# Substitutions in a nanobody against FeoA

The target is the iron transporter FeoA from Synergistota.

Target sequence: MNLVEMKSGDRAVIKMLPEGEAAQRLEALGLRSGKEIEKISCMPFGGPVTVMLEGRHFAVSHSIAEHIEIEKADSL

Starting nanobody, numbered sequentially rather than by an antibody scheme: EVQLVESGGGLVQPGGSLRLSCAASGFTSSYYVDSWVRQAPGKGLEWVAVIDSETGLIDYVDSVKGRFTISRDNAKKSLYLQMNSLRAEDTAVYYCARLEIERRGGRSTKSYVRGQGTLVTVSS

In silico complex, binder last:
């Protein structure tokens, strides 16, 4: 599944990011394969998805988020 | 108490330029995501551009890439949209919007605010 398809509040592990300059910038900031994230918000109207990683927030454009593969994490 | 006020809309010829401004007041969060959305006559809202307050990441909807530039002036608490090479299809009411995220006591709270909008008409 991809990042857009997650529900707000869900946790997931990043499996793969797309190629491209914007994705490379996100990877440099620590948003990369193997990291666990929490989806905070998905803005309407094709707007960005906000996630939390290690106490930091990131806004990810919808066009990038729909190509980020994730695997939903178990909740305890 | 929180407020976003857009300005700078008007009538402009195709191929022309216009700069929209958005003044923000009353916000207290250190993390926010600013965006422009628009609504063309008889259509729904469409996201146009985004800027992340912390990372500075910027993106646009494909139809405006290369023509529009989002920017922010933190000292003036203002968000801008520079629109160049305007087309009739860009005619819309433009809104600025802010998503604030605040973490207190291990909980995140979210606040989404949109202004009243400013009309941009692109016509000969």
């Amino acid at each position: 599944m991809n990042l857009v398809e997650m529900k707000s509040g869900d946790r997931a592990v990043i499996k793969m990011l797309p190629e491209g300059e914007a994705a490379q910038r996100l990877e440099a900031l620590g948003l990369r394969s193997g990291k666990e994230i929490e989806k905070i918000s998905c803005m309407p109207f094709g707007g960005p998805v906000t996630v939390m990683l290690e106490g930091r927030h990131f806004a990810v454009s919808h066009s990038i988020a729909e190509h980020i593969e994730i695997e939903k994490a178990d909740s305890l | 108490e929180v407020q976003l006020v857009e300005s700078g809309g008007g009538l402009v010829q195709p191929g022309g330029s216009l700069r929209l401004s958005c003044a923000a007041s009353g916000f207290t969060s250190s993390y926010y995501v600013d965006s422009w959305v628009r609504q063309a006559p008889g259509k729904g809202l469409e996201w146009v551009a985004v800027i992340d307050s912390e990372t500075g990441l910027i993106d646009y909807v494909d139809s405006v890439k290369g023509r529009f530039t989002i920017s922010r002036d933190n000292a003036k608490k203002s968000l801008y949209l520079q629109m160049n090479s305007l087309r009739a299809e860009d005619t819309a009411v433009y809104y600025c919007a802010r998503l604030e995220i605040e973490r207190r006591g291990g909980r995140s709270t979210k606040s989404y605010v949109r202004g009243q909008g400013t009309l941009v008409t692109v016509s000969s």

All structures and effects on binding here are computed predictions, not measurements.

1. D59A/Y112L lowers predicted affinity relative to the starting design, which remains the reference (the best design so far). In the reference, binder Asp59 in CDR2 hydrogen-bonds to target Ser61, and binder Tyr112 in CDR3 rests against target Met43. Alanine cannot make that bond and leucine lacks the ring, so either may contribute, but the variant has no reliable placement to inspect.

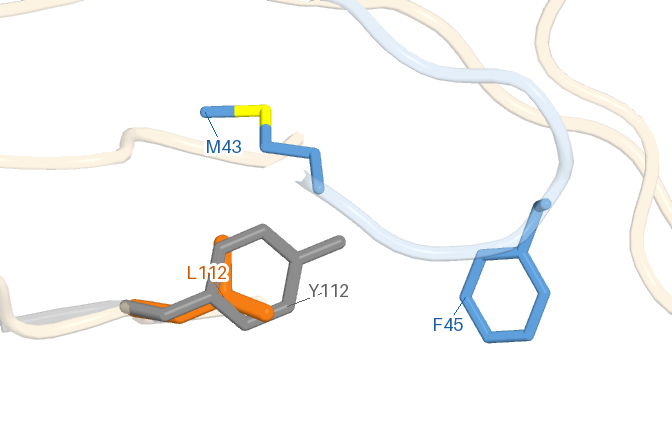
Y112L overlaid on the reference pose near target Met43 and Phe45, with the old side chain gray, the new one orange and target residues blue. These views use one predicted model apiece and draw its polar contacts as dashes; the text counts only contacts that most of the models share.

2. V33L/V50Y raises predicted affinity and becomes the reference. In CDR1, Leu33 keeps valine's contacts with target Met43 and Ala59 and adds Pro48. In CDR2, Tyr50 extends beyond target Pro48 to Ala59 and Ser61, hydrogen-bonding to the Ala59 backbone. The larger side chains plausibly fill spare room, though their contributions cannot be separated.

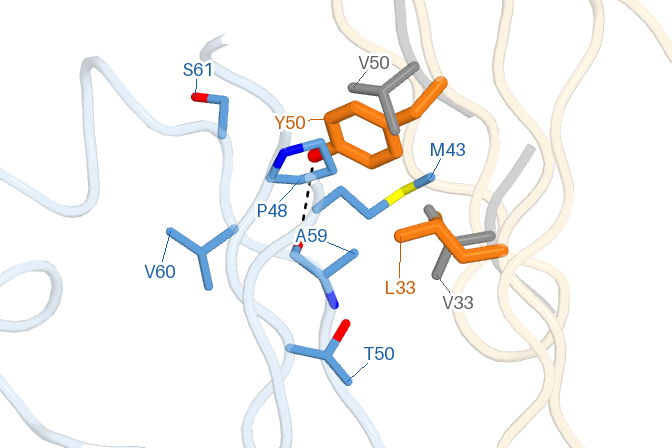
V33L/V50Y beside target Met43, Pro48, Ala59 and Ser61.

3. With Y50L/E54T, predicted affinity is lower. Binder Leu50 touches only target Pro48, giving up tyrosine's hydrogen bond and wider reach. Glu54 in CDR2 merely grazes target Arg56 and His57, and threonine finds no lasting partner. Binder Lys110 also stops packing against target Ile40, so several losses may add up.

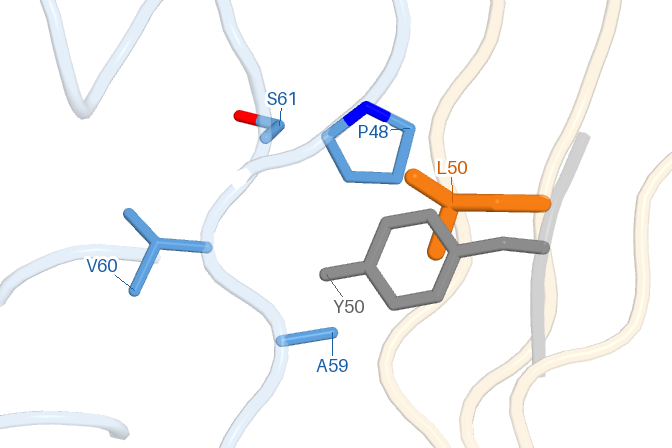
Y50L near target Pro48, Ala59 and Ser61.

4. Y31L/R103K lowers predicted affinity. Tyr31 in CDR1 covers target Thr50 and His57, whereas leucine reaches only His57. Arg103 in CDR3 forms a salt bridge with target Glu38 and lies against Met52, but lysine meets target Gly55 instead. Conserving a charge does not guarantee conserving its interactions.

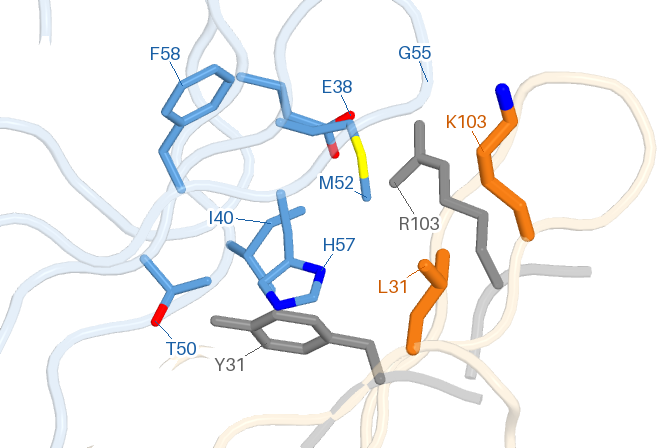
Y31L/R103K among target Glu38, Thr50, Met52, Gly55 and His57.

5. Predicted affinity is much lower for L57W/I101V. In the reference, Leu57 in CDR2 touches Leu29 on a target helix, while Ile101 in CDR3 spans the target's strand residues Ile40, Thr50 and His57. Tryptophan may be too bulky or valine too short, but the modelled complex is too uncertain to tell.

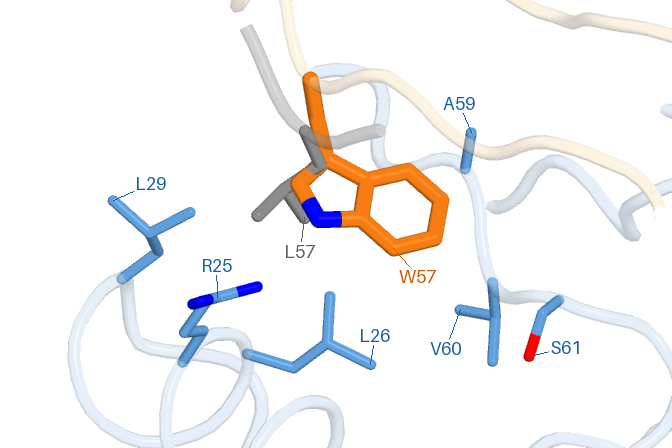
L57W near target Arg25, Leu26 and Leu29.

6. D52L/S108T sharply lowers predicted affinity, and the binder's placement is unreliable. Asp52 in CDR2 hydrogen-bonds to the backbone of target Ala59, which a leucine side chain cannot do. That is a plausible cause, although threonine also adds a methyl group where Ser108 in CDR3 meets target Ile40.

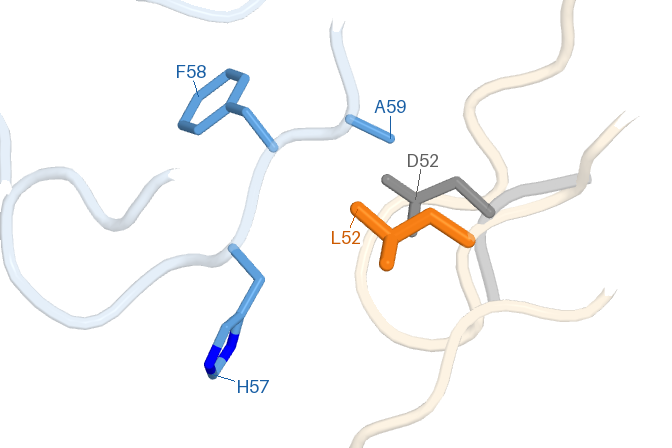
D52L beside target His57, Phe58 and Ala59.

7. L33G/D52G gives much lower predicted affinity, with no dependable structure. Glycine removes both the packing of binder Leu33 against target Met43, Pro48 and Ala59 and the hydrogen bond from binder Asp52. Two glycines may also make the loops more flexible.

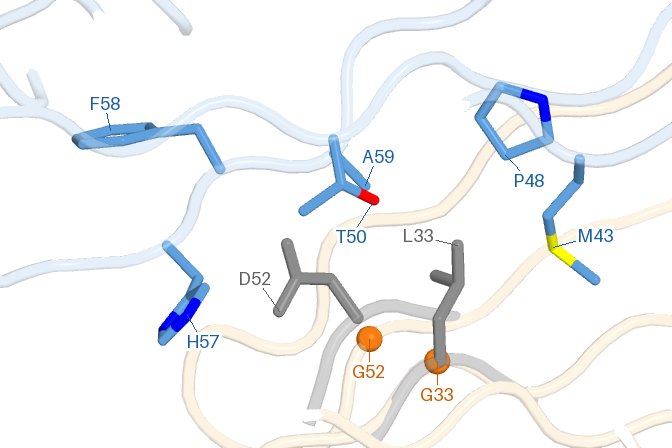
L33G/D52G overlaid on the reference pose near target Met43, Pro48 and Ala59.

8. For Y50V/Y112D, predicted affinity is far lower and the docking is uncertain. The binder loses two rings: Tyr50 against target Pro48, Ala59 and Ser61, and Tyr112 against target Met43 and Pro44. Aspartate would also bring a charge to that nonpolar pair, which is probably costly.

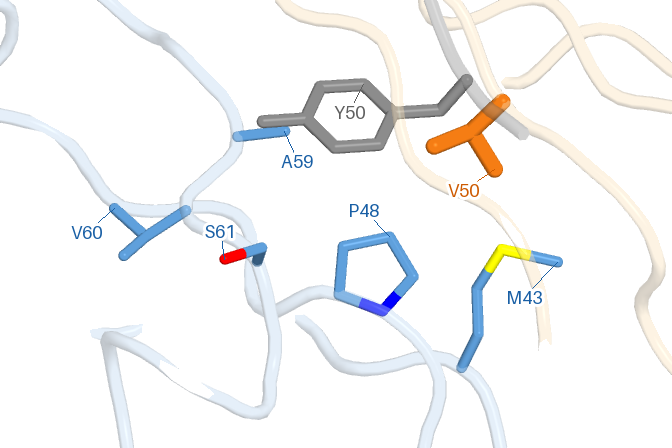
Y50V near target Pro48, Ala59 and Ser61.

9. Y31G/Y112I lowers predicted affinity. Binder Gly31 loses target Thr50 and only brushes His57, while binder Ile112 keeps neither target Met43 nor Pro44. The backbone hydrogen bond between framework Trp47 and target Phe45 also disappears. Other binder residues gain contacts with target His57, apparently too little to compensate.

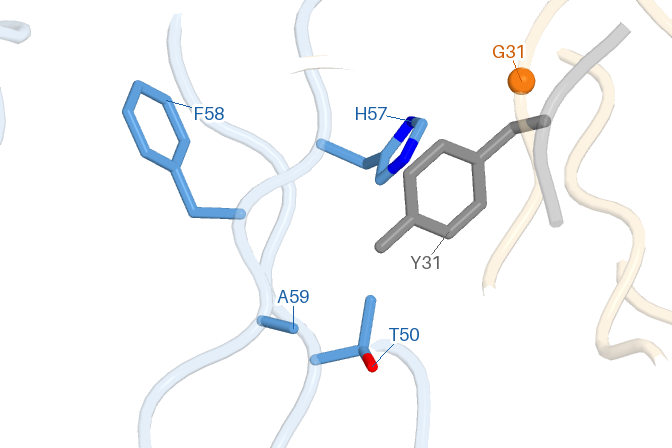
Y31G beside target Thr50 and His57.

10. Predicted affinity is higher with L57F/S108H, the new reference. Binder Phe57 keeps target Leu29 and adds Arg25 and Leu26, its flat ring offering the helix more surface. Binder His108 keeps target Ile40, reaches Met52 and hydrogen-bonds to His57. Together these gains seem to outweigh the lost salt bridge between binder Arg103 and target Glu38.

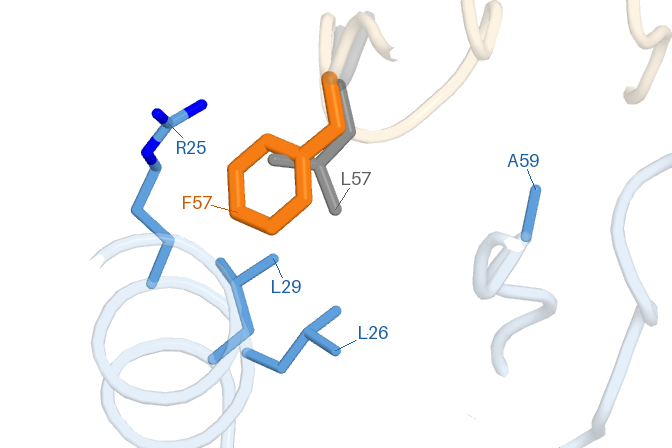
L57F against target Arg25, Leu26 and Leu29.

11. S35F/K110L makes predicted affinity much lower. Ser35 in CDR1 scarcely reaches target Met43, whereas phenylalanine contacts both Met43 and Pro44. However, replacing Lys110 in CDR3 removes a hydrogen bond to the target Ile40 backbone, and the leucine meets target Ser8 instead of Ser41. Binder Tyr31, Phe57 and Leu99 also lose contacts, suggesting a wider disturbance.

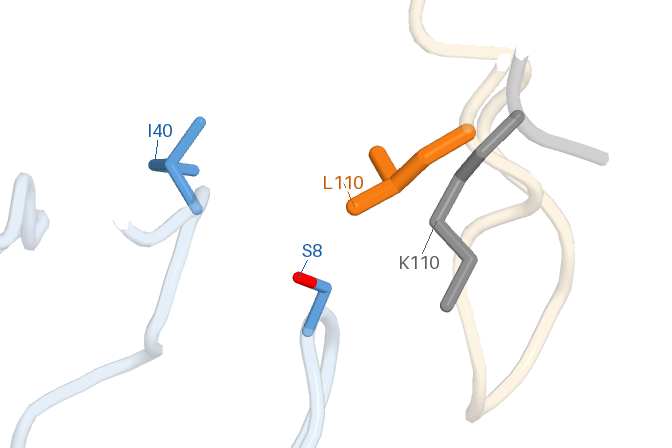
K110L near target Ser8 and Ile40, with the reference binder overlaid on the variant's pose.

12. Y50V/H108S has far lower predicted affinity. Both substitutions restore starting residues, leaving binder Val50 with only target Pro48 and binder Ser108 with only target Ile40. Both positions lose their hydrogen bonds, and binder Phe57 trades target Arg25 and Leu29 for Ala59, so the cost may extend to the helix.

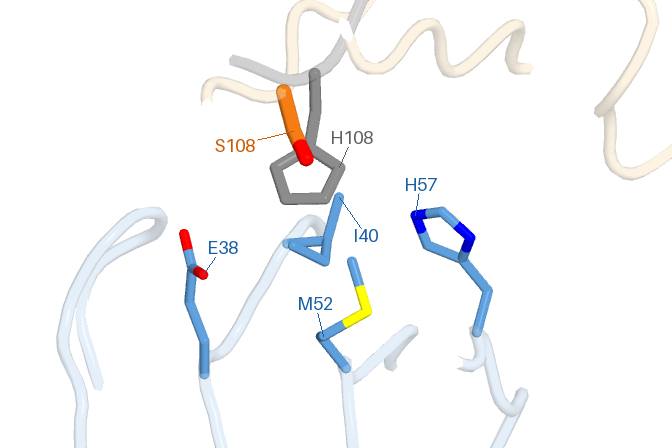
H108S near target Ile40, Met52 and His57.

13. With Y50V/H108T, predicted affinity is again much lower, and no trustworthy arrangement emerges. Threonine, like serine, is probably too short to reproduce histidine's reach to target Met52 and His57. Because this variant and the previous one share Y50V, neither isolates the value of binder His108.

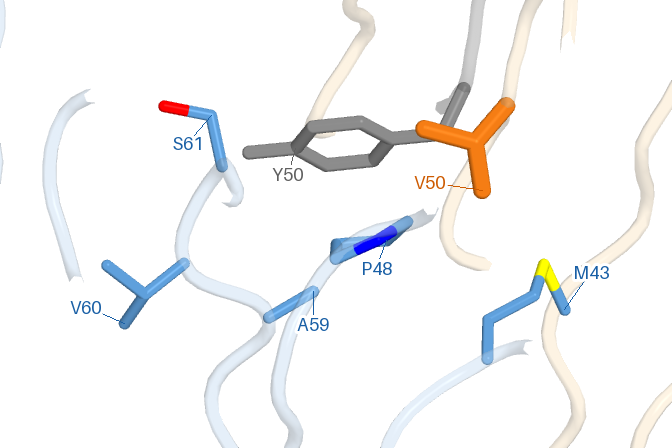
Y50V beside target Met43, Pro48, Ala59 and Ser61.

14. Y50I/R103T gives much higher predicted affinity and becomes the reference. Binder Ile50 retains target Pro48 and Ser61 without tyrosine's hydrogen bond, while binder Thr103 keeps target Met52 and adds a hydrogen bond to His57. Framework Trp47 exchanges its bond to target Phe45 for one to the Pro44 backbone and settles against Met43. The shorter side chains may let the binder seat better, but neither can be credited alone.

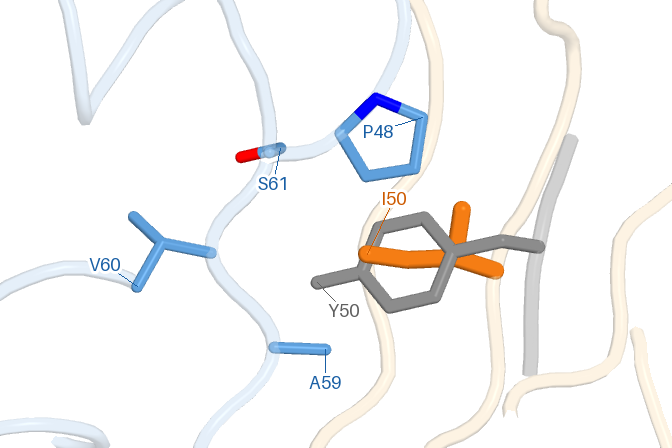
Y50I near target Pro48, Ala59 and Ser61.

15. F57L/K110I greatly lowers predicted affinity. Binder Phe57 now covers target Ala22, Arg25 and Leu26, of which leucine keeps only Leu26. Binder Ile110 still touches target Ile40 but lacks lysine's bond to its backbone. Framework Trp47 also loses target Met43, Pro44 and Pro48, bonding to the Gly46 backbone instead. Any of these changes could contribute.

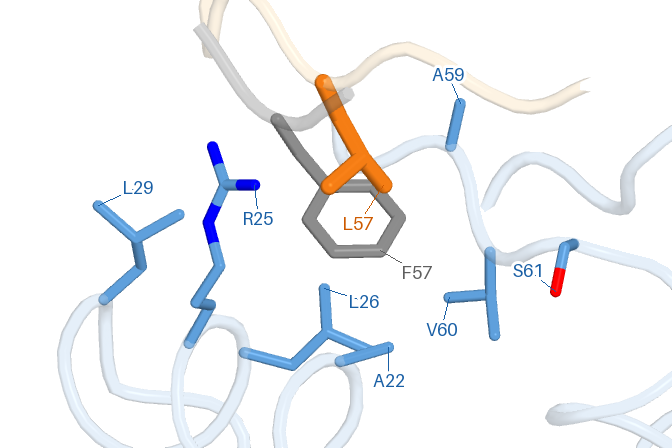
F57L beside target Ala22, Arg25 and Leu26.

16. Predicted affinity is far lower for F57V/L99I. Binder Val57 retains only target Leu26. In CDR3, Ile99 touches target Met43 as leucine does, but binder Thr103 loses its bond to target His57. Reduced helix coverage, shared with the previous variant, is a likely cause, though L99I may also matter.

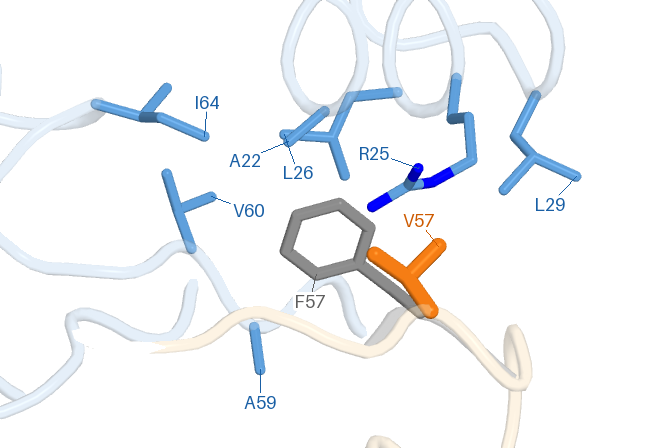
F57V near target Ala22, Arg25 and Leu26.

The best design is variant 14, which carries V33L/V50I/L57F/R103T/S108H. Its interface is confidently modelled, and its predicted affinity is much higher than that of the starting design.

Final sequence: EVQLVESGGGLVQPGGSLRLSCAASGFTSSYYLDSWVRQAPGKGLEWVAIIDSETGFIDYVDSVKGRFTISRDNAKKSLYLQMNSLRAEDTAVYYCARLEIETRGGRHTKSYVRGQGTLVTVSS

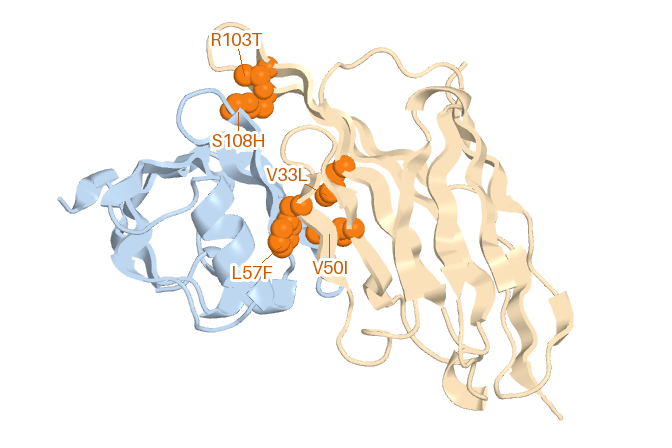
The final complex, with the target pale blue, the binder pale orange and side chains that differ from the start as orange spheres.

Since substitutions come in pairs, preferences at single positions are inferences. Around target Met43 and Pro48, the predictions favor hydrophobic packing from binder Leu33, Trp47, Ile50, Leu99 and Tyr112. At binder position 50, shape and context seem to matter more than size: isoleucine and tyrosine appear in improved variants, whereas changes to leucine or valine accompany declines. Against the target helix bearing Arg25 and Leu26, phenylalanine is favored at binder position 57.

Along the target's strands, the predictions favor packing from binder Tyr31, Ile101 and His108, together with well-placed hydrogen bonds. In the final design, binder Asp52 and Lys110 bond to the target backbone at Ala59 and Ile40, while binder Asp59, Thr103 and His108 bond to target Ser61, His57 and Glu38, respectively. The salt bridge from binder position 103 appears dispensable.

On the binder, the predictions argue against nonpolar replacements for Asp52, Asp59 or Lys110, removing the rings of Tyr31, Phe57, His108 or Tyr112, and introducing phenylalanine at 35 or tryptophan at 57.